Biochemist: The target is a biotin-requiring enzyme from Pseudonocardiaceae, possibly just one domain of it. The site mixes an exposed strand and greasy methionines with charged side chains, so how does a minibinder cover the nonpolar parts while satisfying the polar ones?

The target sequence is MAEIRAEMVGTVLEIVAEPGAALAAGDTVVILESMKMELPVVTEGAGTLARLAVRKGDLVQQGDLLGVVE

The starting binder, 93 residues long, is DPDLRRARRHVRLIREALSPLAAEAAEELGERYEVVGRLEKQGDLFLIEFTVYDGDGREKFSVWQRPAPDASFEAVFNFLSRQILAMLRVLKQ

This is the structural model for those sequences.
């Protein structure tokens, strides 16, 4: 089980992977908008996206849980 | 285009800073790596992508972001370097 957390404050611009998706290391799960950039949030490990804790449009802070990969 | 020139300089500086990190990982893993940066204008944003290849030319991972032309170099650099370090850590596993 691996937690995917926001690295910085931002807004969820896009949900790229949905719960149940099979992910490889480096796959994008969500895209954030922050600091005049669109930034991918990726999984560091392979697995299944077990759950997603955010929706498009959500404001997130550094450290907030975005999803869990199992 | 002055925005493109600025972005190209940022990519060059980032690549130069990342090469030693890739070399350290290569020594730890006993393999050679090559870091290739790519810059593309995508509407009002730029795509900056760095791809790491092994000695056989096989892609190990890539990291990317899409900054606006006036995004700060510090923000661009900090995000990309964090992602590359994280993915290099994954390679060590």
């Amino acid at each position: 089980m691996a937690e995917i957390r926001a690295e910085m404050v931002g807004t969820v611009l896009e949900i790229v992977a949905e719960p149940g998706a099979a992910l490889a290391a480096g796959d994008t799960v969500v895209i954030l908008e922050s600091m005049k950039m669109e930034l991918p949030v990726v999984t560091e490990g392979a697995g299944t996206l077990a759950r997603l804790a955010v929706r498009k449009g959500d404001l997130v802070q550094q450290g907030d849980l975005l999803g869990v990969v199992e | 285009d002055p925005d493109l020139r600025r972005a190209r300089r940022h990519v060059r500086l980032i690549r130069e800073a990342l090469s030693p990190l890739a070399a350290e990982a290569a020594e730890e893993l006993g393999e050679r790596y090559e870091v290739v940066g790519r810059l593309e204008k995508q509407g009002d944003l730029f795509l900056i992508e760095f791809t790491v290849y092994d000695g056989d030319g096989r892609e190990k991972f890539s990291v990317w972001q899409r900054p606006a032309p006036d995004a700060s170099f510090e923000a661009v650099f900090n995000f990309l370097s964090r992602q590359i370090l994280a993915m290099l850590r994954v390679l060590k596993q």

Structural biologist: The structures and the verdicts on each mutation's effect on binding all come from computation, not measurement. In the starting model, the binder's third strand runs alongside target residues K36 to P40, with backbone hydrogen bonds from binder R66 to target E38 and from binder A68 to target K36. The binder's second helix lies across the target's M8, M35, M37, L39 and P40, and reaches on to A25, G26 and E44. Salt bridges join binder R66, D70 and R82 to target E38, K36 and E7, respectively.

Biochemist: What does L to E at position 13, in the binder's first helix, do?

Structural biologist: It is predicted to weaken binding. Neither leucine nor glutamate makes a lasting contact with the target here, so the interface offers no explanation. A charge in place of leucine might unsettle the binder's own packing.

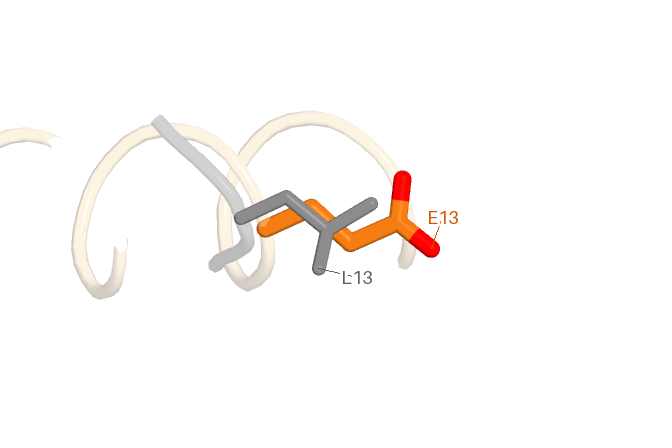
Binder L to E at position 13, with the old side chain gray and the new one orange; target residues, blue in these close-ups, are too distant to appear. In every panel, a dashed line is a polar contact in that particular model; some don't hold up in repeat predictions, and the text doesn't count them.

Biochemist: And P to I at position 67, in the third strand?

Structural biologist: Predicted binding is essentially unchanged. Isoleucine rests against target M37 as proline does, and binder A75 now reaches that methionine too. Isoleucine generally suits a strand, but neither that nor the added contact brings a clear benefit. The starting sequence remains the best design so far.

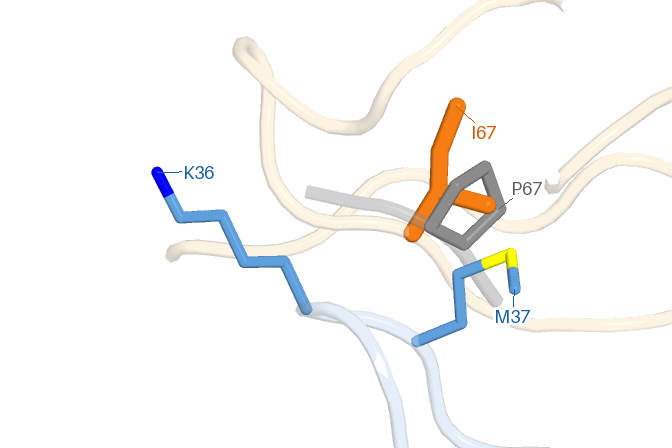
P to I at binder position 67, with target K36 and M37.

Biochemist: Suppose we combine R to A at position 66 with F to M at position 79.

Structural biologist: That gives a large predicted loss, and the mutant cannot be placed reliably on the target. Alanine cannot form R66's salt bridge to target E38, while methionine replaces the ring lying against target M8, L39 and P40 with a flexible chain. Either could be costly, and this pair cannot separate them.

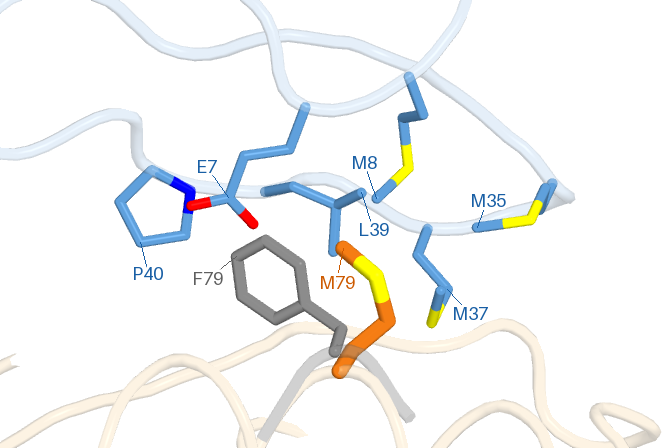
F to M at binder position 79, overlaid on the earlier design's pose, with target E7, M8, M35, M37, L39 and P40.

Biochemist: How about A to M at position 75, in the second helix?

Structural biologist: The mutation is expected to reduce affinity. Alanine sits against target M35, and methionine keeps that same partner without finding another. My inference is that a methyl group already fits the space well and a longer chain is awkward to accommodate.

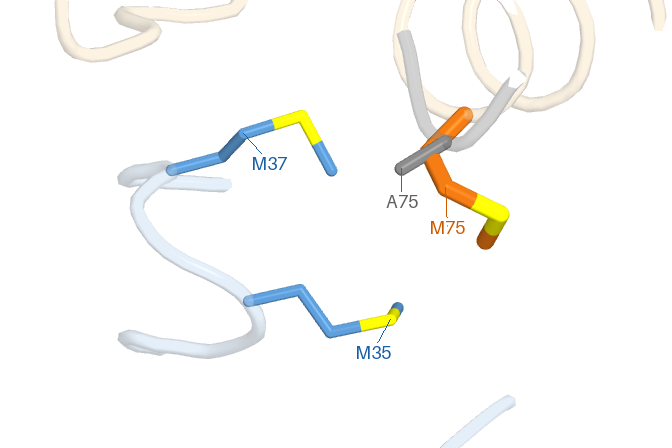
A to M at binder position 75, with target M35 and M37.

Biochemist: What happens with F to Y at position 79?

Structural biologist: Binding is predicted to stay about level. The ring still meets target M8 and L39, and a hydrogen bond to the backbone of target P40 replaces the nonpolar contact with that residue. Binder Q83 loses its own hydrogen bond to that backbone, while binder A86 settles against target E44. It looks like an even trade, and phenylalanine stays.

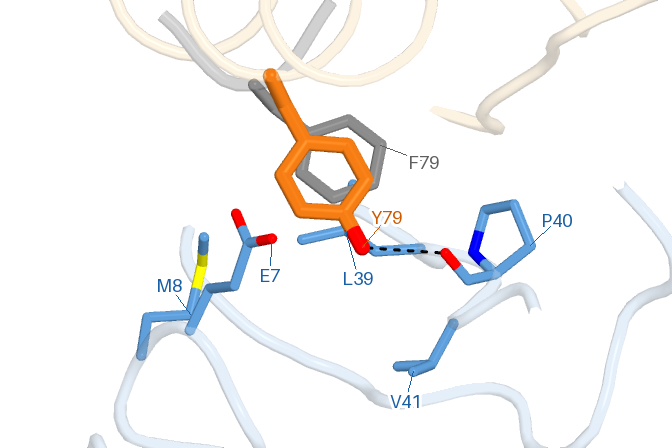
F to Y at binder position 79, with target E7, M8, L39, P40 and V41.

Biochemist: And F to K at that same position 79?

Structural biologist: Predicted binding is sharply reduced, with no trustworthy arrangement of the complex. Lysine removes the ring and brings a charge to the nonpolar patch of target M8, L39 and P40. Since tyrosine is tolerated, a broad aromatic face probably matters here, and shedding water from a charged group would add to the cost.

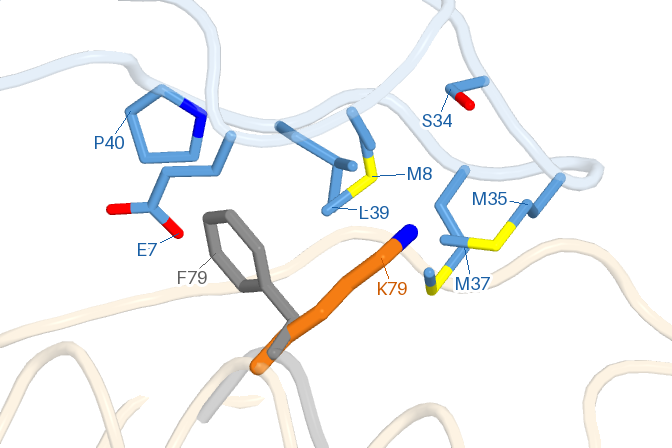
F to K at binder position 79, overlaid on the earlier design's pose, with target E7, M8, S34, M35, M37, L39 and P40.

Biochemist: Take R to V at position 66 together with A to M at position 86.

Structural biologist: The pair is predicted to weaken binding greatly, and where the mutant would sit is uncertain. Valine has no charge to offer target E38. Binder A86 only grazes target E44, so methionine adds nonpolar bulk near an acid. Both mutants lacking R66 fare badly, but each carries a second mutation that could be responsible.

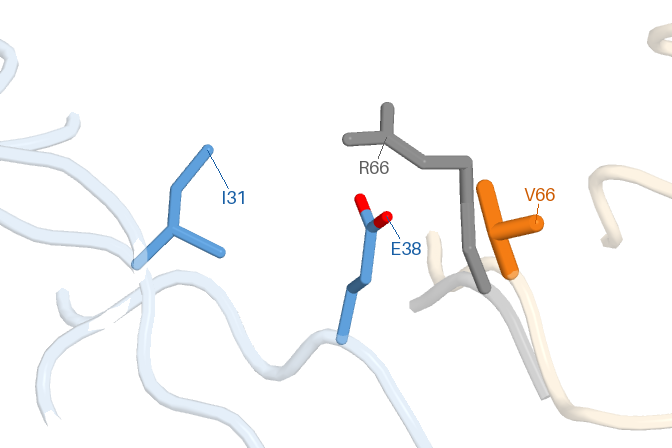
R to V at binder position 66, with target I31 and E38.

Biochemist: What about V to Q at position 76, in the second helix?

Structural biologist: The predicted loss is large, and no dependable binding geometry emerges. Valine makes a nonpolar contact with target M37. Glutamine's amide needs hydrogen-bond partners, which a methionine side chain supplies poorly, so a mismatch in polarity is a plausible cause.

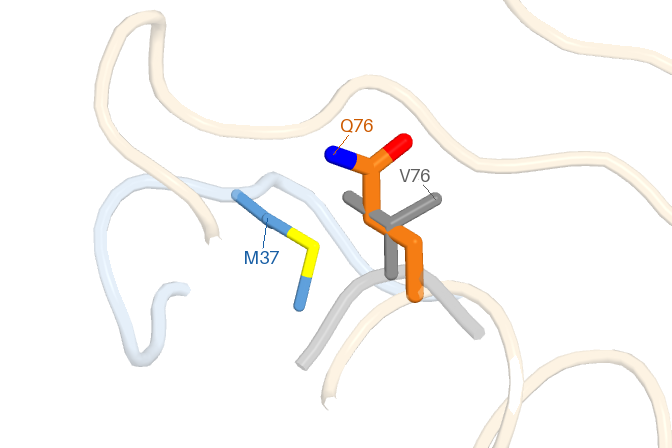
V to Q at binder position 76, overlaid on the earlier design's pose, with target M37.

Biochemist: How does Y to W at position 33, in the first strand, fare?

Structural biologist: It leaves predicted binding much as it is. Neither aromatic residue engages the target consistently, so the larger ring has no evident way to help. The mutation is not kept.

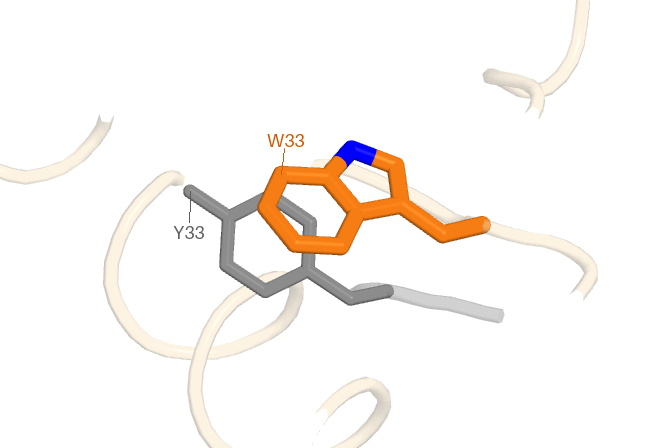
Y to W at binder position 33, with no target residue near enough to draw.

Biochemist: And L to A at position 45, in the second strand?

Structural biologist: Affinity is expected to fall steeply, and the model gives no convincing placement. Leucine lies against target E38, the glutamate that also pairs with binder R66. Glutamate has a short hydrocarbon stretch that a leucine can cover. Alanine probably falls short of it, perhaps leaving the salt bridge less supported.

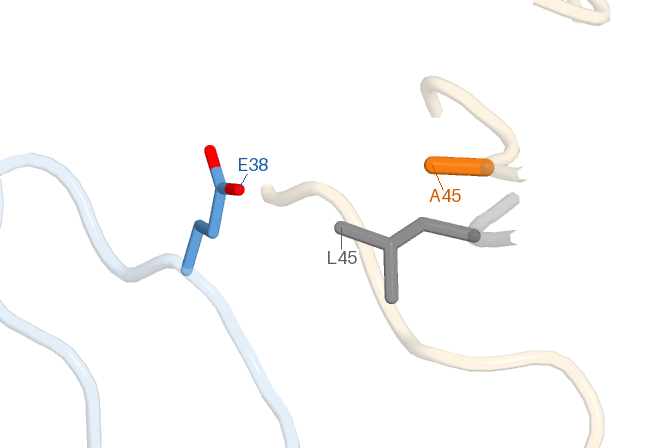
L to A at binder position 45, with target E38.

Biochemist: Consider A to P at position 71 along with V to F at position 90.

Structural biologist: Together they produce a large predicted loss and leave the binding mode unresolved. Binder A71, in the loop before the second helix, lightly brushes target M35, K36 and M37, while binder V90 leans on target E44. Proline could distort the loop, or phenylalanine could crowd the helix's far end. I cannot assign the loss to either alone.

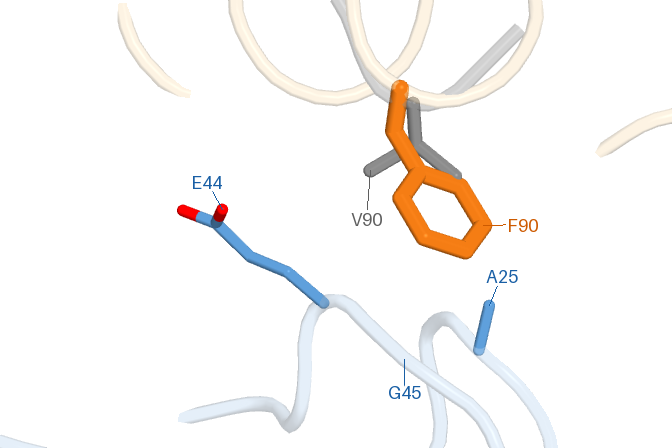
V to F at binder position 90, overlaid on the earlier design's pose, with target A25, E44 and G45.

Biochemist: What does A to W at position 75 give?

Structural biologist: Predicted binding is reduced. Tryptophan keeps alanine's contact with target M35 and also reaches target M8, yet the extra coverage does not pay. With methionine also unfavorable, I infer that this position prefers a small residue that lets the helix sit close.

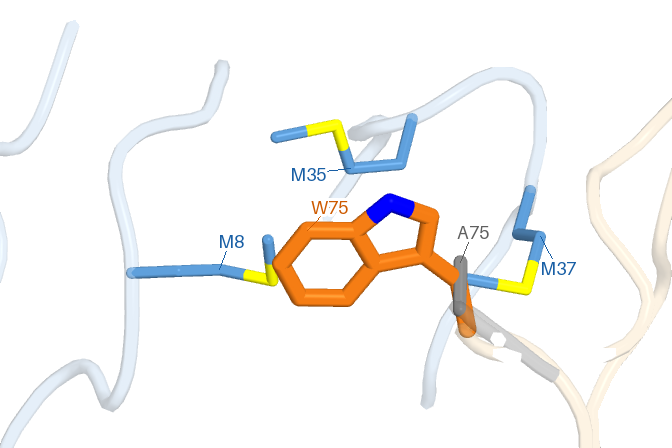
A to W at binder position 75, with target M8, M35 and M37.

Biochemist: How about M to R at position 87, in the second helix?

Structural biologist: This is predicted to strengthen binding, and the mutant becomes the best design so far. Methionine lies against target A25 and G26, whereas arginine only skims them. Three other binder contacts go: F79 with target M8, Q83 with the target's P40 backbone, and V90 with target E44. The contacts therefore do not explain the gain. Possibly a positive charge suits this target's generally acidic surface.

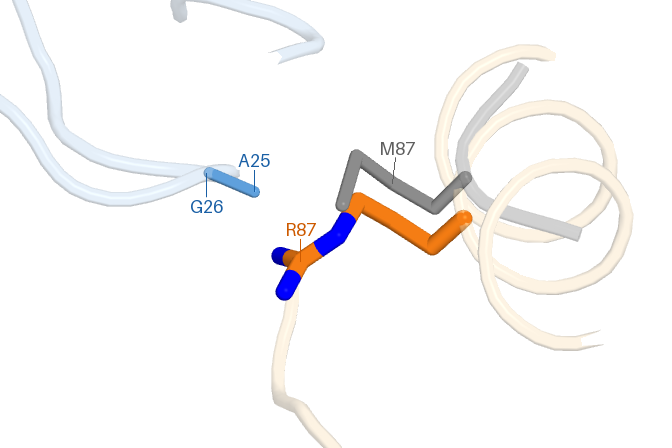
M to R at binder position 87, with target A25 and G26.

Biochemist: On that background, what does L to F at position 45 do?

Structural biologist: The result is a predicted loss. Phenylalanine still meets target E38, as leucine does, but its flat, rigid ring may fit less comfortably. Alanine is too small and phenylalanine apparently too bulky or the wrong shape, so leucine stays.

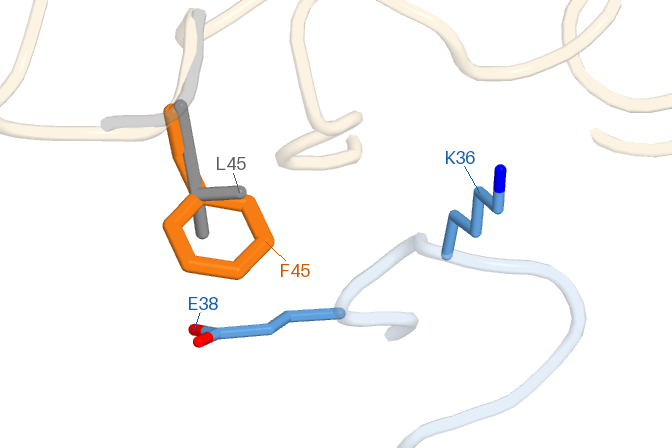
L to F at binder position 45, with target K36 and E38.

Biochemist: And R to H at position 66?

Structural biologist: Predicted binding drops drastically, and the complex has no reliable pose. Histidine could in principle keep the backbone hydrogen bond to target E38, but it is shorter than arginine and mostly neutral, making it a poor salt-bridge partner. This mutation stands alone, so it supports what the alanine and valine pairs only suggest: arginine's reach and charge seem to matter.

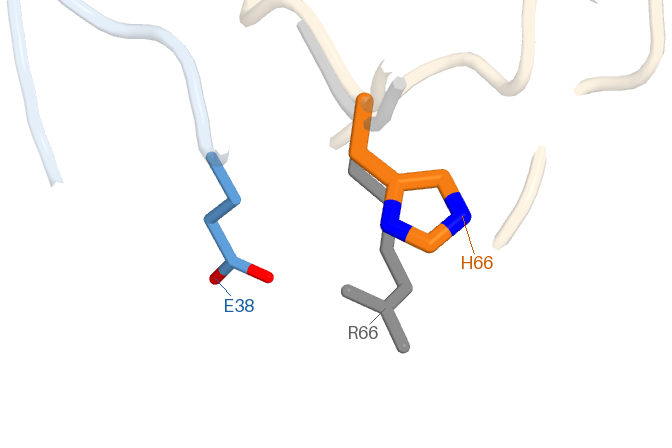
R to H at binder position 66, with target E38.

Biochemist: What comes of P to A at position 67?

Structural biologist: Predicted binding is improved, and alanine joins R87 in the best design so far. Proline rests against target M37, while alanine makes only glancing contact with K36 and M37, and binder A68 no longer nestles against K36. The contacts alone do not account for the gain. Removing proline may relax the strand, but isoleucine also removes it without benefit, so small size may count too.

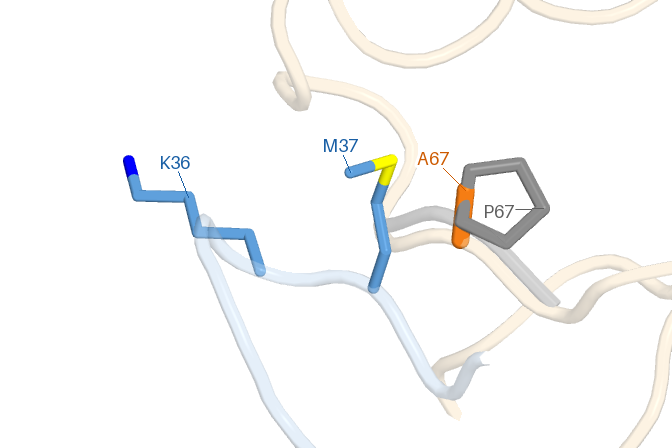
P to A at binder position 67, with target K36 and M37.

Biochemist: What about S to R at position 81, in the second helix?

Structural biologist: It is expected to enhance affinity, so it is carried into the best design so far. Neither residue holds a contact with the target, leaving the cause unclear. Arginine favors helices more than serine does and adds positive charge, either of which might help indirectly.

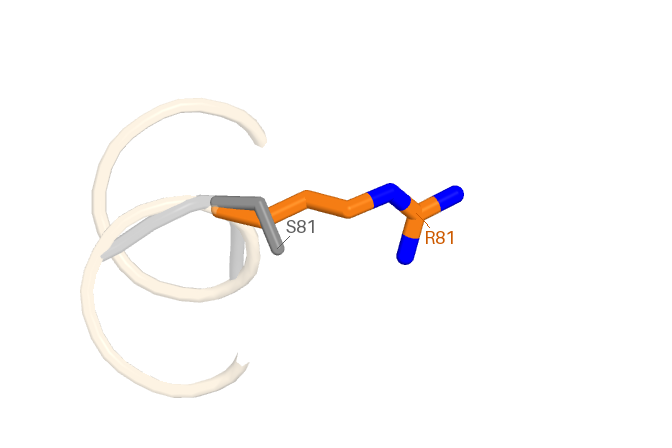
S to R at binder position 81, with no target residue near enough to draw.

Biochemist: Take Q to L at position 65 together with V to M at position 76.

Structural biologist: The pair yields a predicted gain, and both enter the best design so far. The partners stay the same: binder residue 65 meets target L39, and binder residue 76 meets target M37. Leucine replaces an amide with hydrocarbon, and methionine offers a longer, adaptable chain that stays nonpolar, unlike the glutamine tried there. Better hydrophobic matching is a reasonable reading, though neither mutation can be credited individually.

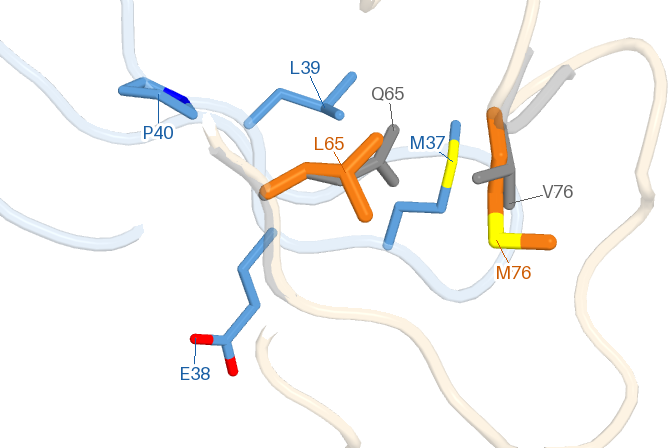
Q to L at binder position 65 and V to M at position 76, with target M37, E38, L39 and P40.

Biochemist: And R to E at position 8 with Y to R at position 53?

Structural biologist: Predicted binding is about the same, and the pair is not adopted. These positions, in the first helix and second strand, form no persistent target contacts before or after. Their effects could be small or could cancel.

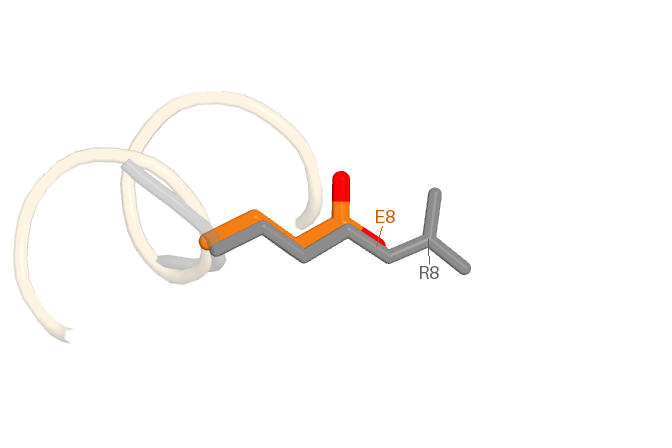
R to E at binder position 8, with no target residue near enough to draw.

Biochemist: Which design comes out best overall?

Structural biologist: The one carrying L65, A67, M76, R81 and R87. It is predicted to bind far better than the start, with a confidently modelled interface. Both backbone hydrogen bonds and all three salt bridges remain. In this model, binder R87 also hydrogen-bonds to the backbone of target A25 and lies against G26, and binder V90 again meets target E44.

Its sequence is DPDLRRARRHVRLIREALSPLAAEAAEELGERYEVVGRLEKQGDLFLIEFTVYDGDGREKFSVWLRAAPDASFEAMFNFLRRQILARLRVLKQ

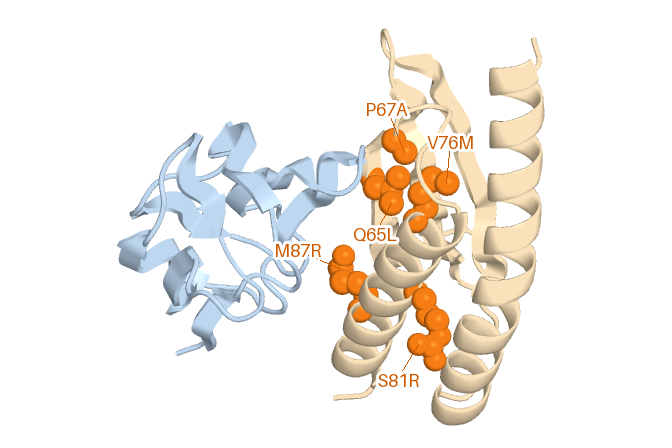
The whole final complex, with the target pale blue, the binder pale orange and side chains that differ from the start as orange spheres.

Biochemist: So what does this target want from a binder?

Structural biologist: The predictions favor a strand that pairs with the backbone of target K36 and E38, with arginine at binder position 66 and leucine at 45 both attending to E38. Binder D70 and R82 supply opposite charges for target K36 and E7, although no mutant tests them. Over target M37, L39 and P40, the preference is for nonpolar cover: an aromatic ring at binder position 79, and leucine at 65 combined with methionine at 76. Alanine is favored at binder positions 67 and 75, and arginine at 81 and 87, for reasons the contacts only partly reveal.

The predictions argue against replacing binder R66, shrinking or enlarging L45, adding bulk at 75, or putting glutamine at 76 or lysine at 79 against the target's nonpolar patch. Glutamate at binder position 13 is also disfavored, even though it lies away from the interface.